# Mutating a nanobody against a fungal PH domain-containing protein

The surface this nanobody covers is made mostly of loops. It brings together the target's N-terminus and the strand that follows it, the polar start of a helix, and a long loop carrying arginine, proline and valine. The target is a PH domain-containing protein from Dikarya, and the sequence shown may be just one domain of it.

Target sequence: MRFNALIRTHHITSRKKVGALKRAADTHSCWVLLRSGGCPGIMYVEGSTQDDVGSWVDVVRRLRYKDFQLVARPGPFVKESKNDASRDTADRPGLSEVDSVKEFGNIMEQKGIWGWWRKGMGYAGE

Starting nanobody: QVQLQESGGGLVQAGGSLRLSCAASGSITNIEGMGWYRQAPGKQREFVAISADGKEYYAGSVKGRFTISRDNAKNTVYLQMNSLEPEDTAVYYCNVITTRGQYWGQGTQVTVSA

Structure prediction before any mutation:
């Protein structure tokens, strides 16, 4: 069982703060994806326990990003019914960055959590 | 399709206990997990506990106070809630995860008075 969360901010540009988030990903055994360099800033975190994910989220809170919103609270990672790639192979702890919302969304779709991602971001009202 | 029937909600004073039940019926195959979420007024639905992979997982806010258990013969999950606090007031939703997706109950109200 894996756990995840989704965070939206105004933007993610501070290299010092990103470095702190990367160290926290290692400390709390989380895999993290950031959409950095533009608006909105987006953070996806995944770990093997709710506590690991929650601890990483607490680090974000202490860094005081502008317009911080926890748009999906730490909870179970659940693949949606499209299971053609049922082997969701392990995500090793660490932090990766993408510079577009489209690329971020493509990765969420590849993980099988497209609907969850769109609901969290507020895009799923259609 | 899977049908979920929750019961056991109600009004209780702070420090009290409640036990929630959720029975799953219908086309029940390959259950991967059974658990509970909750939603307080004006807040997002949040994870409470899940029984999956022979393990029990808890949100930090309920650890040590809540206990999840499962009767696989009855396809029923239970949530024993002890030392209840007013902050536990919410609608509690049963959640069943299968290989085909996840299913939600209609919710049961838990109200904890000071």
């Amino acid at each position: 069982m894996r756990f995840n969360a989704l965070i939206r901010t105004h933007h993610i540009t501070s290299r010092k703060k990103v470095g702190a988030l990367k160290r926290a990903a290692d400390t709390h055994s989380c895999w993290v994806l950031l959409r950095s360099g533009g608006c909105p800033g987006i953070m996806y975190v995944e770990g093997s326990t709710q506590d690991d994910v929650g601890s990483w989220v607490d680090v974000v809170r202490r860094l005081r990003y502008k317009d911080f919103q926890l748009v999906a609270r730490p909870g179970p990672f659940v693949k949606e019914s499209k299971n053609d790639a049922s082997r969701d192979t392990a995500d090793r702890p660490g932090l990766s960055e993408v510079d577009s919302v489209k690329e971020f969304g493509n990765i969420m779709e590849q993980k099988g959590i497209w609907g969850w991602w769109r609901k969290g971001m507020g895009y799923a009202g259609e | 399709q899977v049908q979920l029937q929750e019961s056991g909600g109600g009004l209780v004073q702070a420090g009290g206990s409640l036990r929630l039940s959720c029975a799953a019926s219908g086309s029940i195959t390959n259950i991967e997990g059974m658990g509970w979420y909750r939603q307080a007024p004006g807040k997002q639905r949040e994870f409470v506990a899940i029984s999956a992979d022979g393990k029990e997982y808890y949100a930090g806010s309920v650890k040590g106070r809540f206990t999840i258990s499962r009767d696989n013969a009855k396809n029923t999950v239970y949530l024993q809630m002890n030392s209840l606090e007013p902050e536990d007031t919410a609608v509690y939703y049963c959640n069943v995860i299968t290989t085909r997706g996840q299913y939600w109950g209609q919710g049961t109200q838990v109200t904890v008075s000071a």

Residues are numbered sequentially along each chain, not by an antibody scheme. Nothing here was measured: all structures and binding effects are computational predictions.

In the starting model, the binder's Y37, F47 and I50 gather around target P76, and F47 also lies against target F3, Q50 and G75. Two salt bridges join binder E46 to target R73 and binder K63 to target D51, while binder Q44 hydrogen-bonds to the backbone of target L70. In CDR2, D53 hydrogen-bonds to the backbone of target M1, and Y57 rests on target M1 and F3. In CDR3, I97 and Q102 both meet target V78. This nanobody is the first working design.

Variant 1. The D53->T + Y58->S + I97->F variant's affinity probably sinks far below that of the working design. Beforehand, binder D53 bonds to the backbone of target M1, Y58 grazes target Q50, and I97 sits against target V78. Afterwards the nanobody cannot be placed reliably, and the loss cannot be assigned to any one mutation.

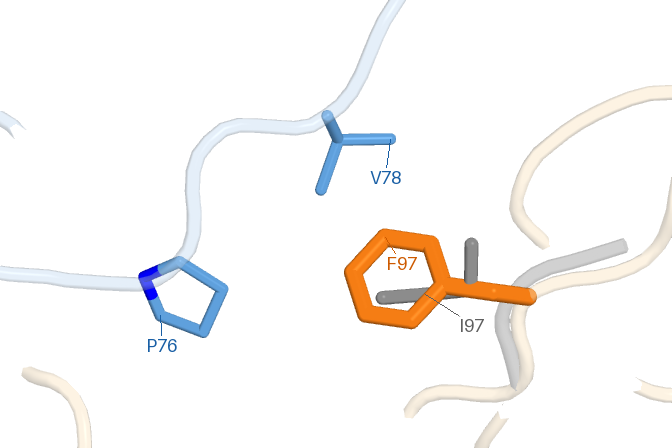
I97->F is overlaid on the earlier pose near target P76 and V78, with the old side chain gray, the new one orange and target residues blue. The close-ups each come from a single predicted structure, whose polar contacts are dashed; the text goes by what most predictions agree on, which may be fewer bonds.

Variant 2. For I97->Y, we'd expect binding to be much weaker than the working design's. The isoleucine makes a nonpolar contact with target V78, whereas the tyrosine variant has no dependable bound arrangement. A large, rigid ring may not fit beside the valine, and the starting sequence is kept.

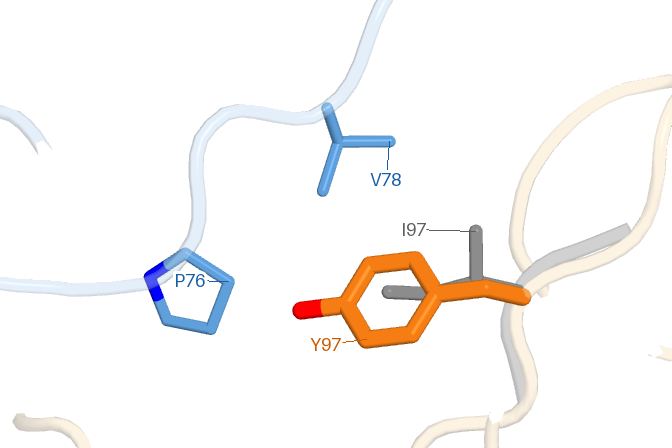
I97->Y is overlaid on the earlier pose beside target P76 and V78.

Variant 3. With Y57->N + I97->L + R100->A present, the binder's hold on the target is predicted to tighten. The pose shifts, and binder N57 keeps the tyrosine's contact with target F3 but exchanges target M1 for Q50, lying against it and hydrogen-bonding to its backbone. Binder L97 still meets target V78, and position 100 trades a faint contact with target S81 for one with K82. Binder I50 gains target M1 and F3, while binder F47 loses F3. The short amide's new bond and the wider reach of I50 plausibly help, though no mutation is tested alone. All three enter the working design.

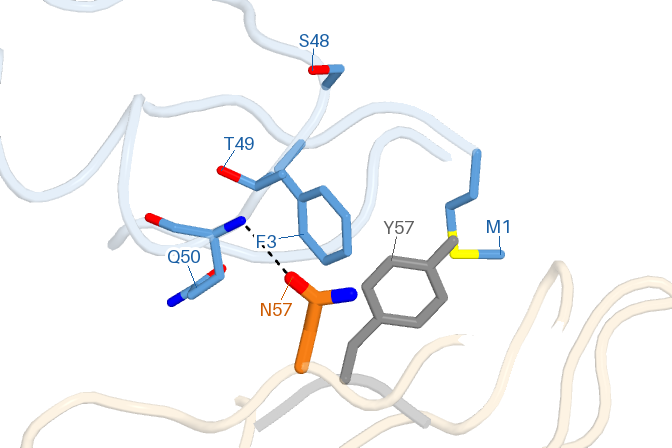
Y57->N is shown with target M1, F3, S48, T49 and Q50.

Variant 4. The predicted change in binding for Q102->F is a large decrease. Binder Q102 lies along target V78, and with phenylalanine there is no credible complex. Although valine is a nonpolar partner, a slender, flexible glutamine may follow its surface better than a ring can. Q102 stays.

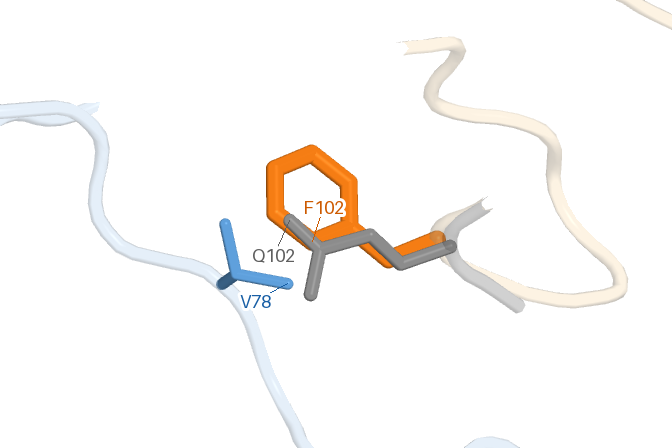
Q102->F is superimposed on the earlier pose next to target V78.

Variant 5. Given Y58->V, we would expect greatly diminished binding. Both side chains only brush target Q50, but binder I50 loses its contact with target M1. The tyrosine may therefore help to position CDR2, although the contacts do not fully explain so large a drop. Y58 is retained.

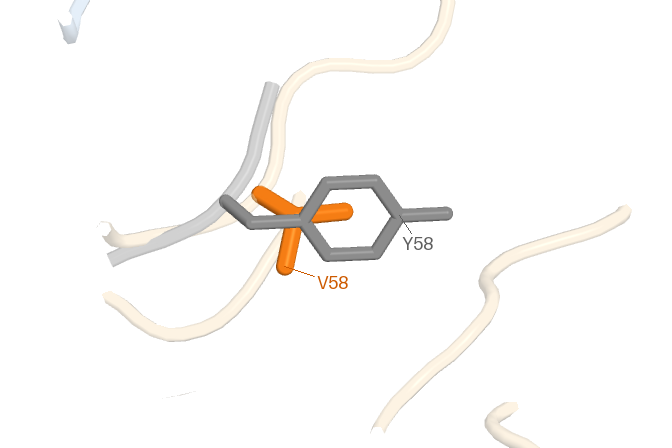
Y58->V is shown with no target residue close enough to draw.

Variant 6. Once N57->I + A100->L + G101->S is introduced, the modelled interaction weakens sharply, leaving no trustworthy pose. In the working design, A100 only skims target K82 and G101 has no steady partner. Isoleucine cannot reproduce an asparagine side chain's hydrogen bond to the backbone of target Q50, which is one possible cause among the three changes. None is kept.

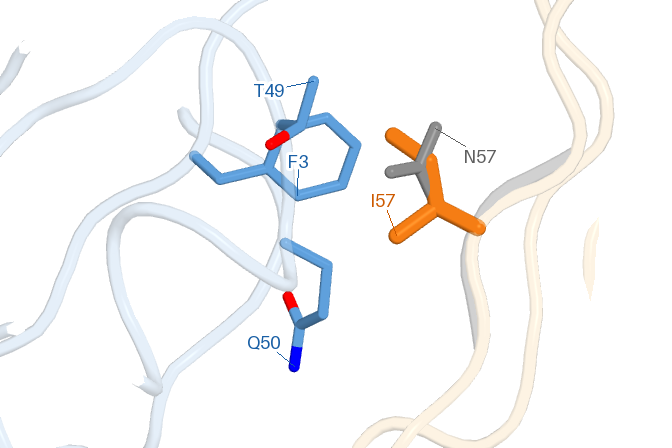
N57->I is overlaid on the earlier pose with target F3, T49 and Q50.

Variant 7. The A59->K variant's affinity probably falls below the working design's. Alanine and lysine each make only a glancing contact with target Q50, so the longer, charged side chain finds no new partner. The contacts do not explain the decline, and A59 remains.

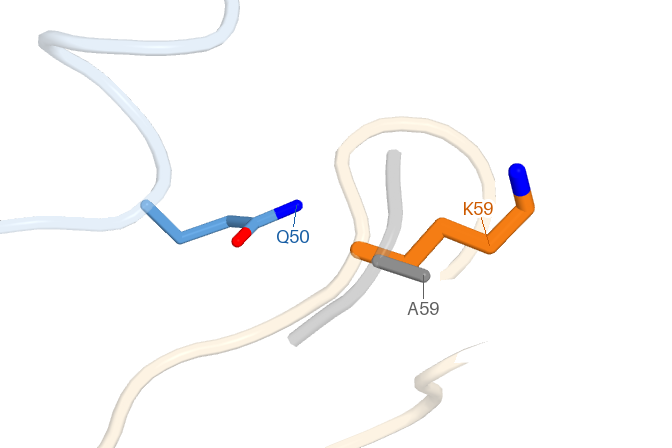
A59->K is shown beside target Q50.

Variant 8. For L97->F, we'd expect far weaker binding than the working design's. Leucine rests on target V78, but the phenylalanine variant cannot be positioned with confidence. Two aromatic residues have now fared badly as single mutations at binder position 97, suggesting that the space suits a branched aliphatic side chain. L97 stays.

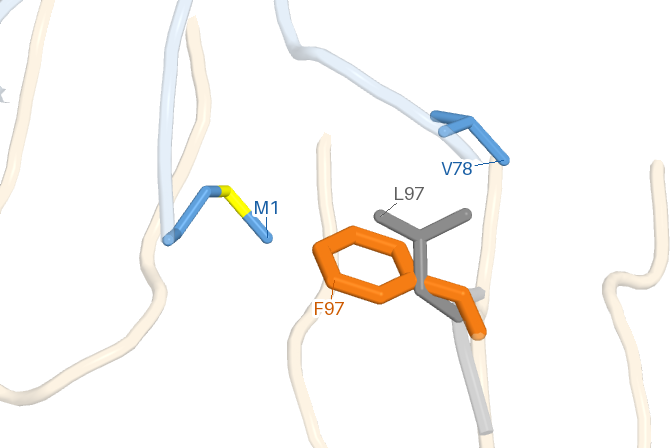
L97->F is placed on the earlier pose near target M1 and V78.

Variant 9. With I50->T + A52->V + Y58->K present, the binder's hold is predicted to loosen greatly. Binder I50 had contacted target M1, F3 and P76, with A52 against target M1 and Y58 just reaching target Q50. No reliable complex remains. Threonine may thin out the nonpolar contact and valine may crowd the methionine, but the effects cannot be separated, and all three mutations are dropped.

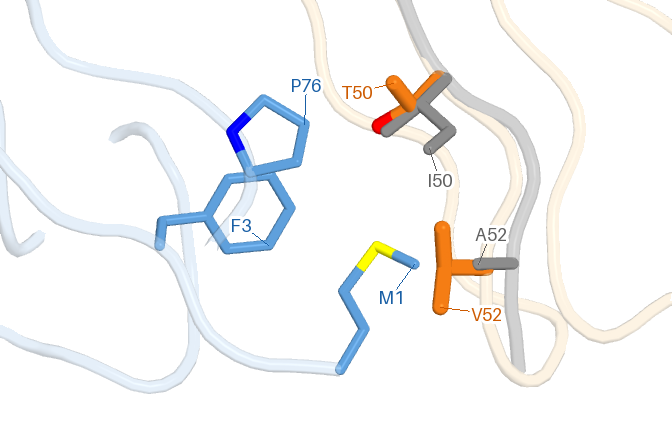
I50->T + A52->V is overlaid on the earlier pose with target M1, F3 and P76.

Variant 10. The computed effect of D53->K on binding is a decrease. The aspartate's bond to the backbone of target M1 disappears and the nanobody adopts a different pose. There, binder K53 hydrogen-bonds to target H28 and S55 and forms salt bridges with target D51 and D52. These pairings look attractive, but they apparently do not repay the loss of the earlier arrangement, so D53 is kept.

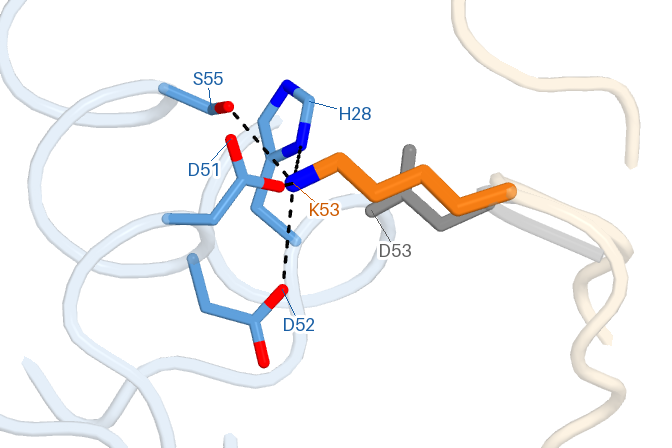
D53->K is shown with target H28, D51, D52 and S55, the old binder laid onto the new pose.

Variant 11. Given A52->L, binding is expected to be much diminished. The alanine's methyl group sits against target M1, and the leucine variant has no convincing pose. There is probably too little room for a larger side chain so close to the target's N-terminus. The mutation is discarded.

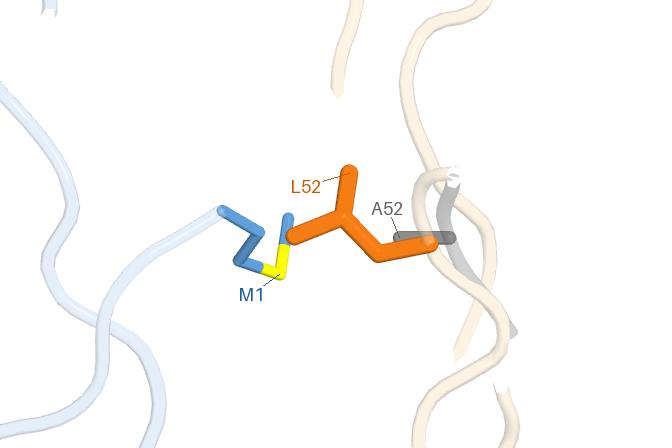
A52->L is superimposed on the earlier pose beside target M1.

Variant 12. Once D53->N + N57->Y + T99->V is introduced, the predicted interaction weakens severely and the binder's placement becomes uncertain. Binder T99 had little contact with target K82, but D53 and N57 bonded to the backbones of target M1 and Q50, respectively. Altering both CDR2 bonds together may be the cost, though the valine could contribute. The working design is unchanged.

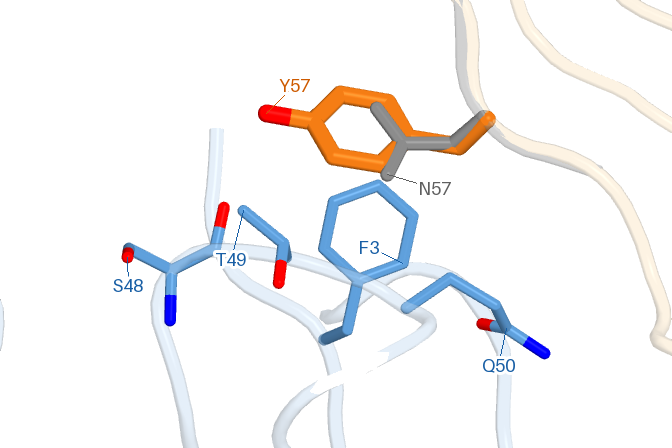
N57->Y is overlaid on the earlier pose with target F3, S48, T49 and Q50.

Variant 13. The A52->G variant's affinity probably rises above the working design's. Alanine presses against target M1, whereas glycine hardly reaches it, so added contact does not explain the gain. Removing the methyl group may relieve crowding or let the CDR2 backbone settle more comfortably, which would agree with the leucine result. G52 joins the working design.

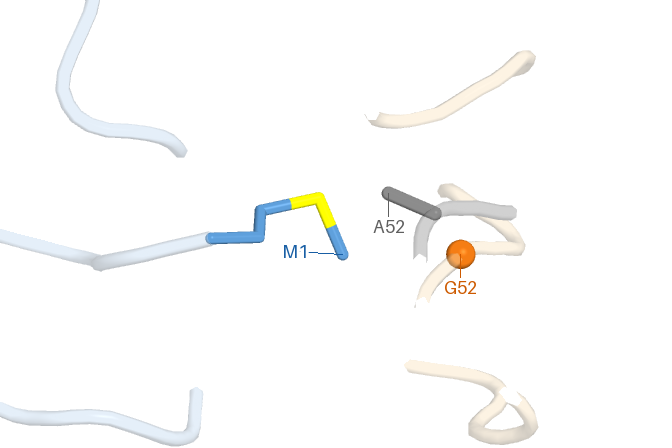
A52->G is shown next to target M1.

Variant 14. For A100->Y, we'd expect stronger binding than the working design's. The alanine by now has no consistent target contact, while tyrosine lies against target K79, S81 and K82. Binder G101 also gains a backbone-to-backbone hydrogen bond with target K79. Lysines offer long hydrocarbon stems for a ring to rest on, and this packing may draw the two loops close enough to bond. Y100 is carried forward.

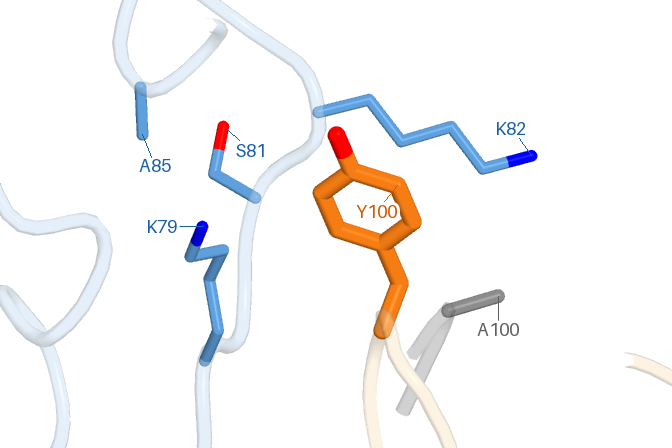
A100->Y is shown with target K79, S81, K82 and A85.

Variant 15. With I50->R present, the binder's hold is expected to loosen drastically. Isoleucine spans target M1, F3 and P76, and arginine leaves no well-defined complex. A long, charged side chain is probably hard to bury among three nonpolar partners. I50 stays.

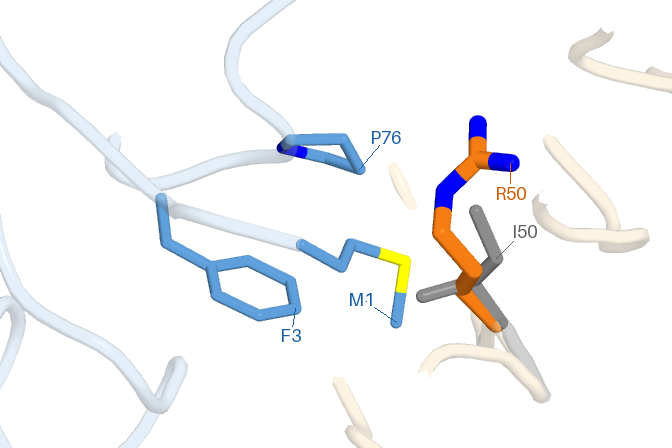
I50->R is placed on the earlier pose among target M1, F3 and P76.

Variant 16. The predicted change in binding for D53->I is a steep decrease. Isoleucine has no polar side-chain group to take over the hydrogen bond to the backbone of target M1, and no reliable pose emerges. Together with the lysine result, this suggests that the aspartate helps set the binder's orientation. D53 is retained.

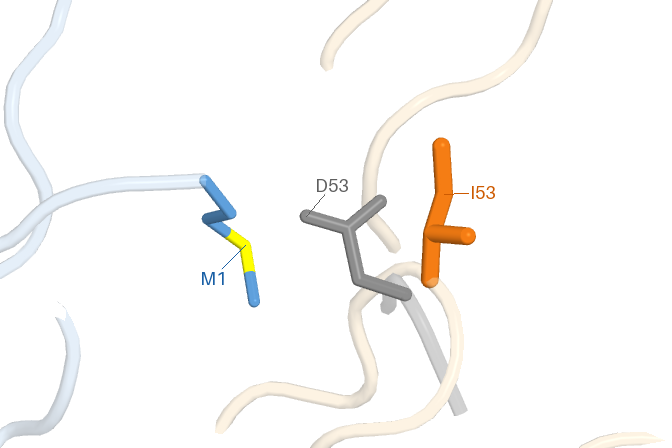
D53->I is overlaid on the earlier pose beside target M1.

Variant 17. Given D53->N + A59->G + L97->A, we would expect greatly diminished binding. In the working design, D53 bonds to target M1, A59 grazes target Q50, and L97 contacts both target M1 and V78. The variant cannot be placed with any certainty. Losing the aspartate's charge or the leucine's reach could each matter, but neither is isolated, and the set is dropped.

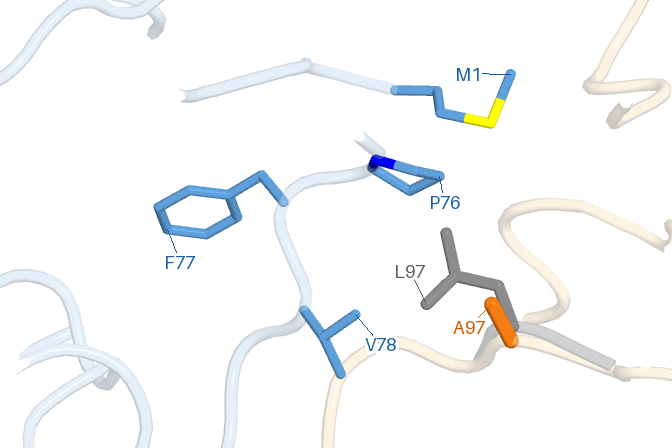
L97->A is superimposed on the earlier pose with target M1, P76, F77 and V78.

Variant 18. Once Q102->R is introduced, the computed interaction weakens greatly. Glutamine's contact with target V78 gives way to an unresolved pose. Arginine and phenylalanine differ in chemistry but are both larger than glutamine, so limited space is a plausible shared explanation. Q102 is kept.

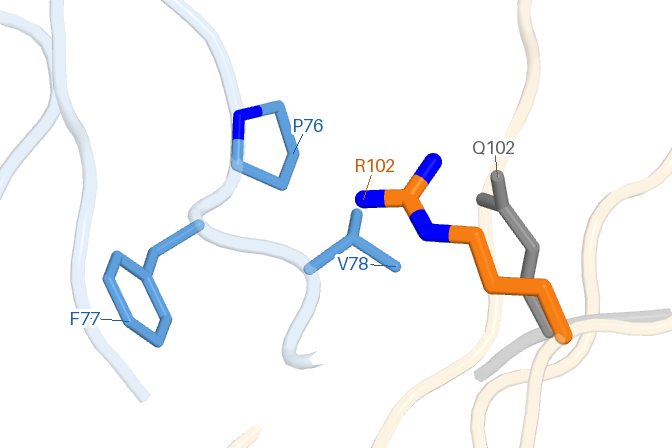
Q102->R is overlaid on the earlier pose near target P76, F77 and V78.

The best design overall is variant 14, which carries Y57->N + I97->L from variant 3, A52->G from variant 13, and tyrosine in place of the original R100. It is predicted to bind far better than the starting nanobody, and its interface is modelled with confidence.

Final nanobody: QVQLQESGGGLVQAGGSLRLSCAASGSITNIEGMGWYRQAPGKQREFVAISGDGKENYAGSVKGRFTISRDNAKNTVYLQMNSLEPEDTAVYYCNVLTTYGQYWGQGTQVTVSA

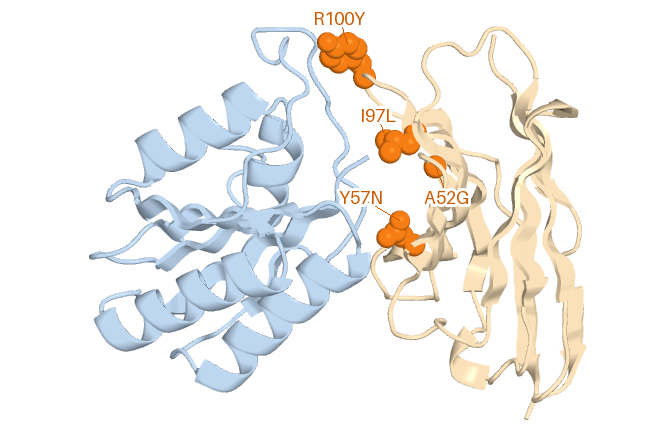
The whole final complex is shown with the target pale blue, the binder pale orange and the side chains that differ from the start as orange spheres.

The predictions favor a binder that covers target M1, F3, P76 and V78 with closely fitted nonpolar side chains. Medium-sized aliphatic residues suit binder positions 50 and 97, supported by framework Y37 and F47 on target P76 and by Q102 on target V78. Around this core, they favor hydrogen bonds to the target's backbone: binder D53 to M1, binder N57 to Q50, and the main chain of binder G101 to K79. The salt bridges from binder E46 and K63 to target R73 and D51 are present at both start and finish, though no variant tests them.

Size preferences depend on location. The predictions favor glycine at binder position 52, close to target M1, and tyrosine at position 100, where the ring can lie along target K79, S81 and K82. They also favor keeping binder Y58 despite its slight direct contact. On the binder, they argue against aromatic rings at 97, larger residues at 52 or 102, positive charge at 50 or 59, and replacing the aspartate at 53.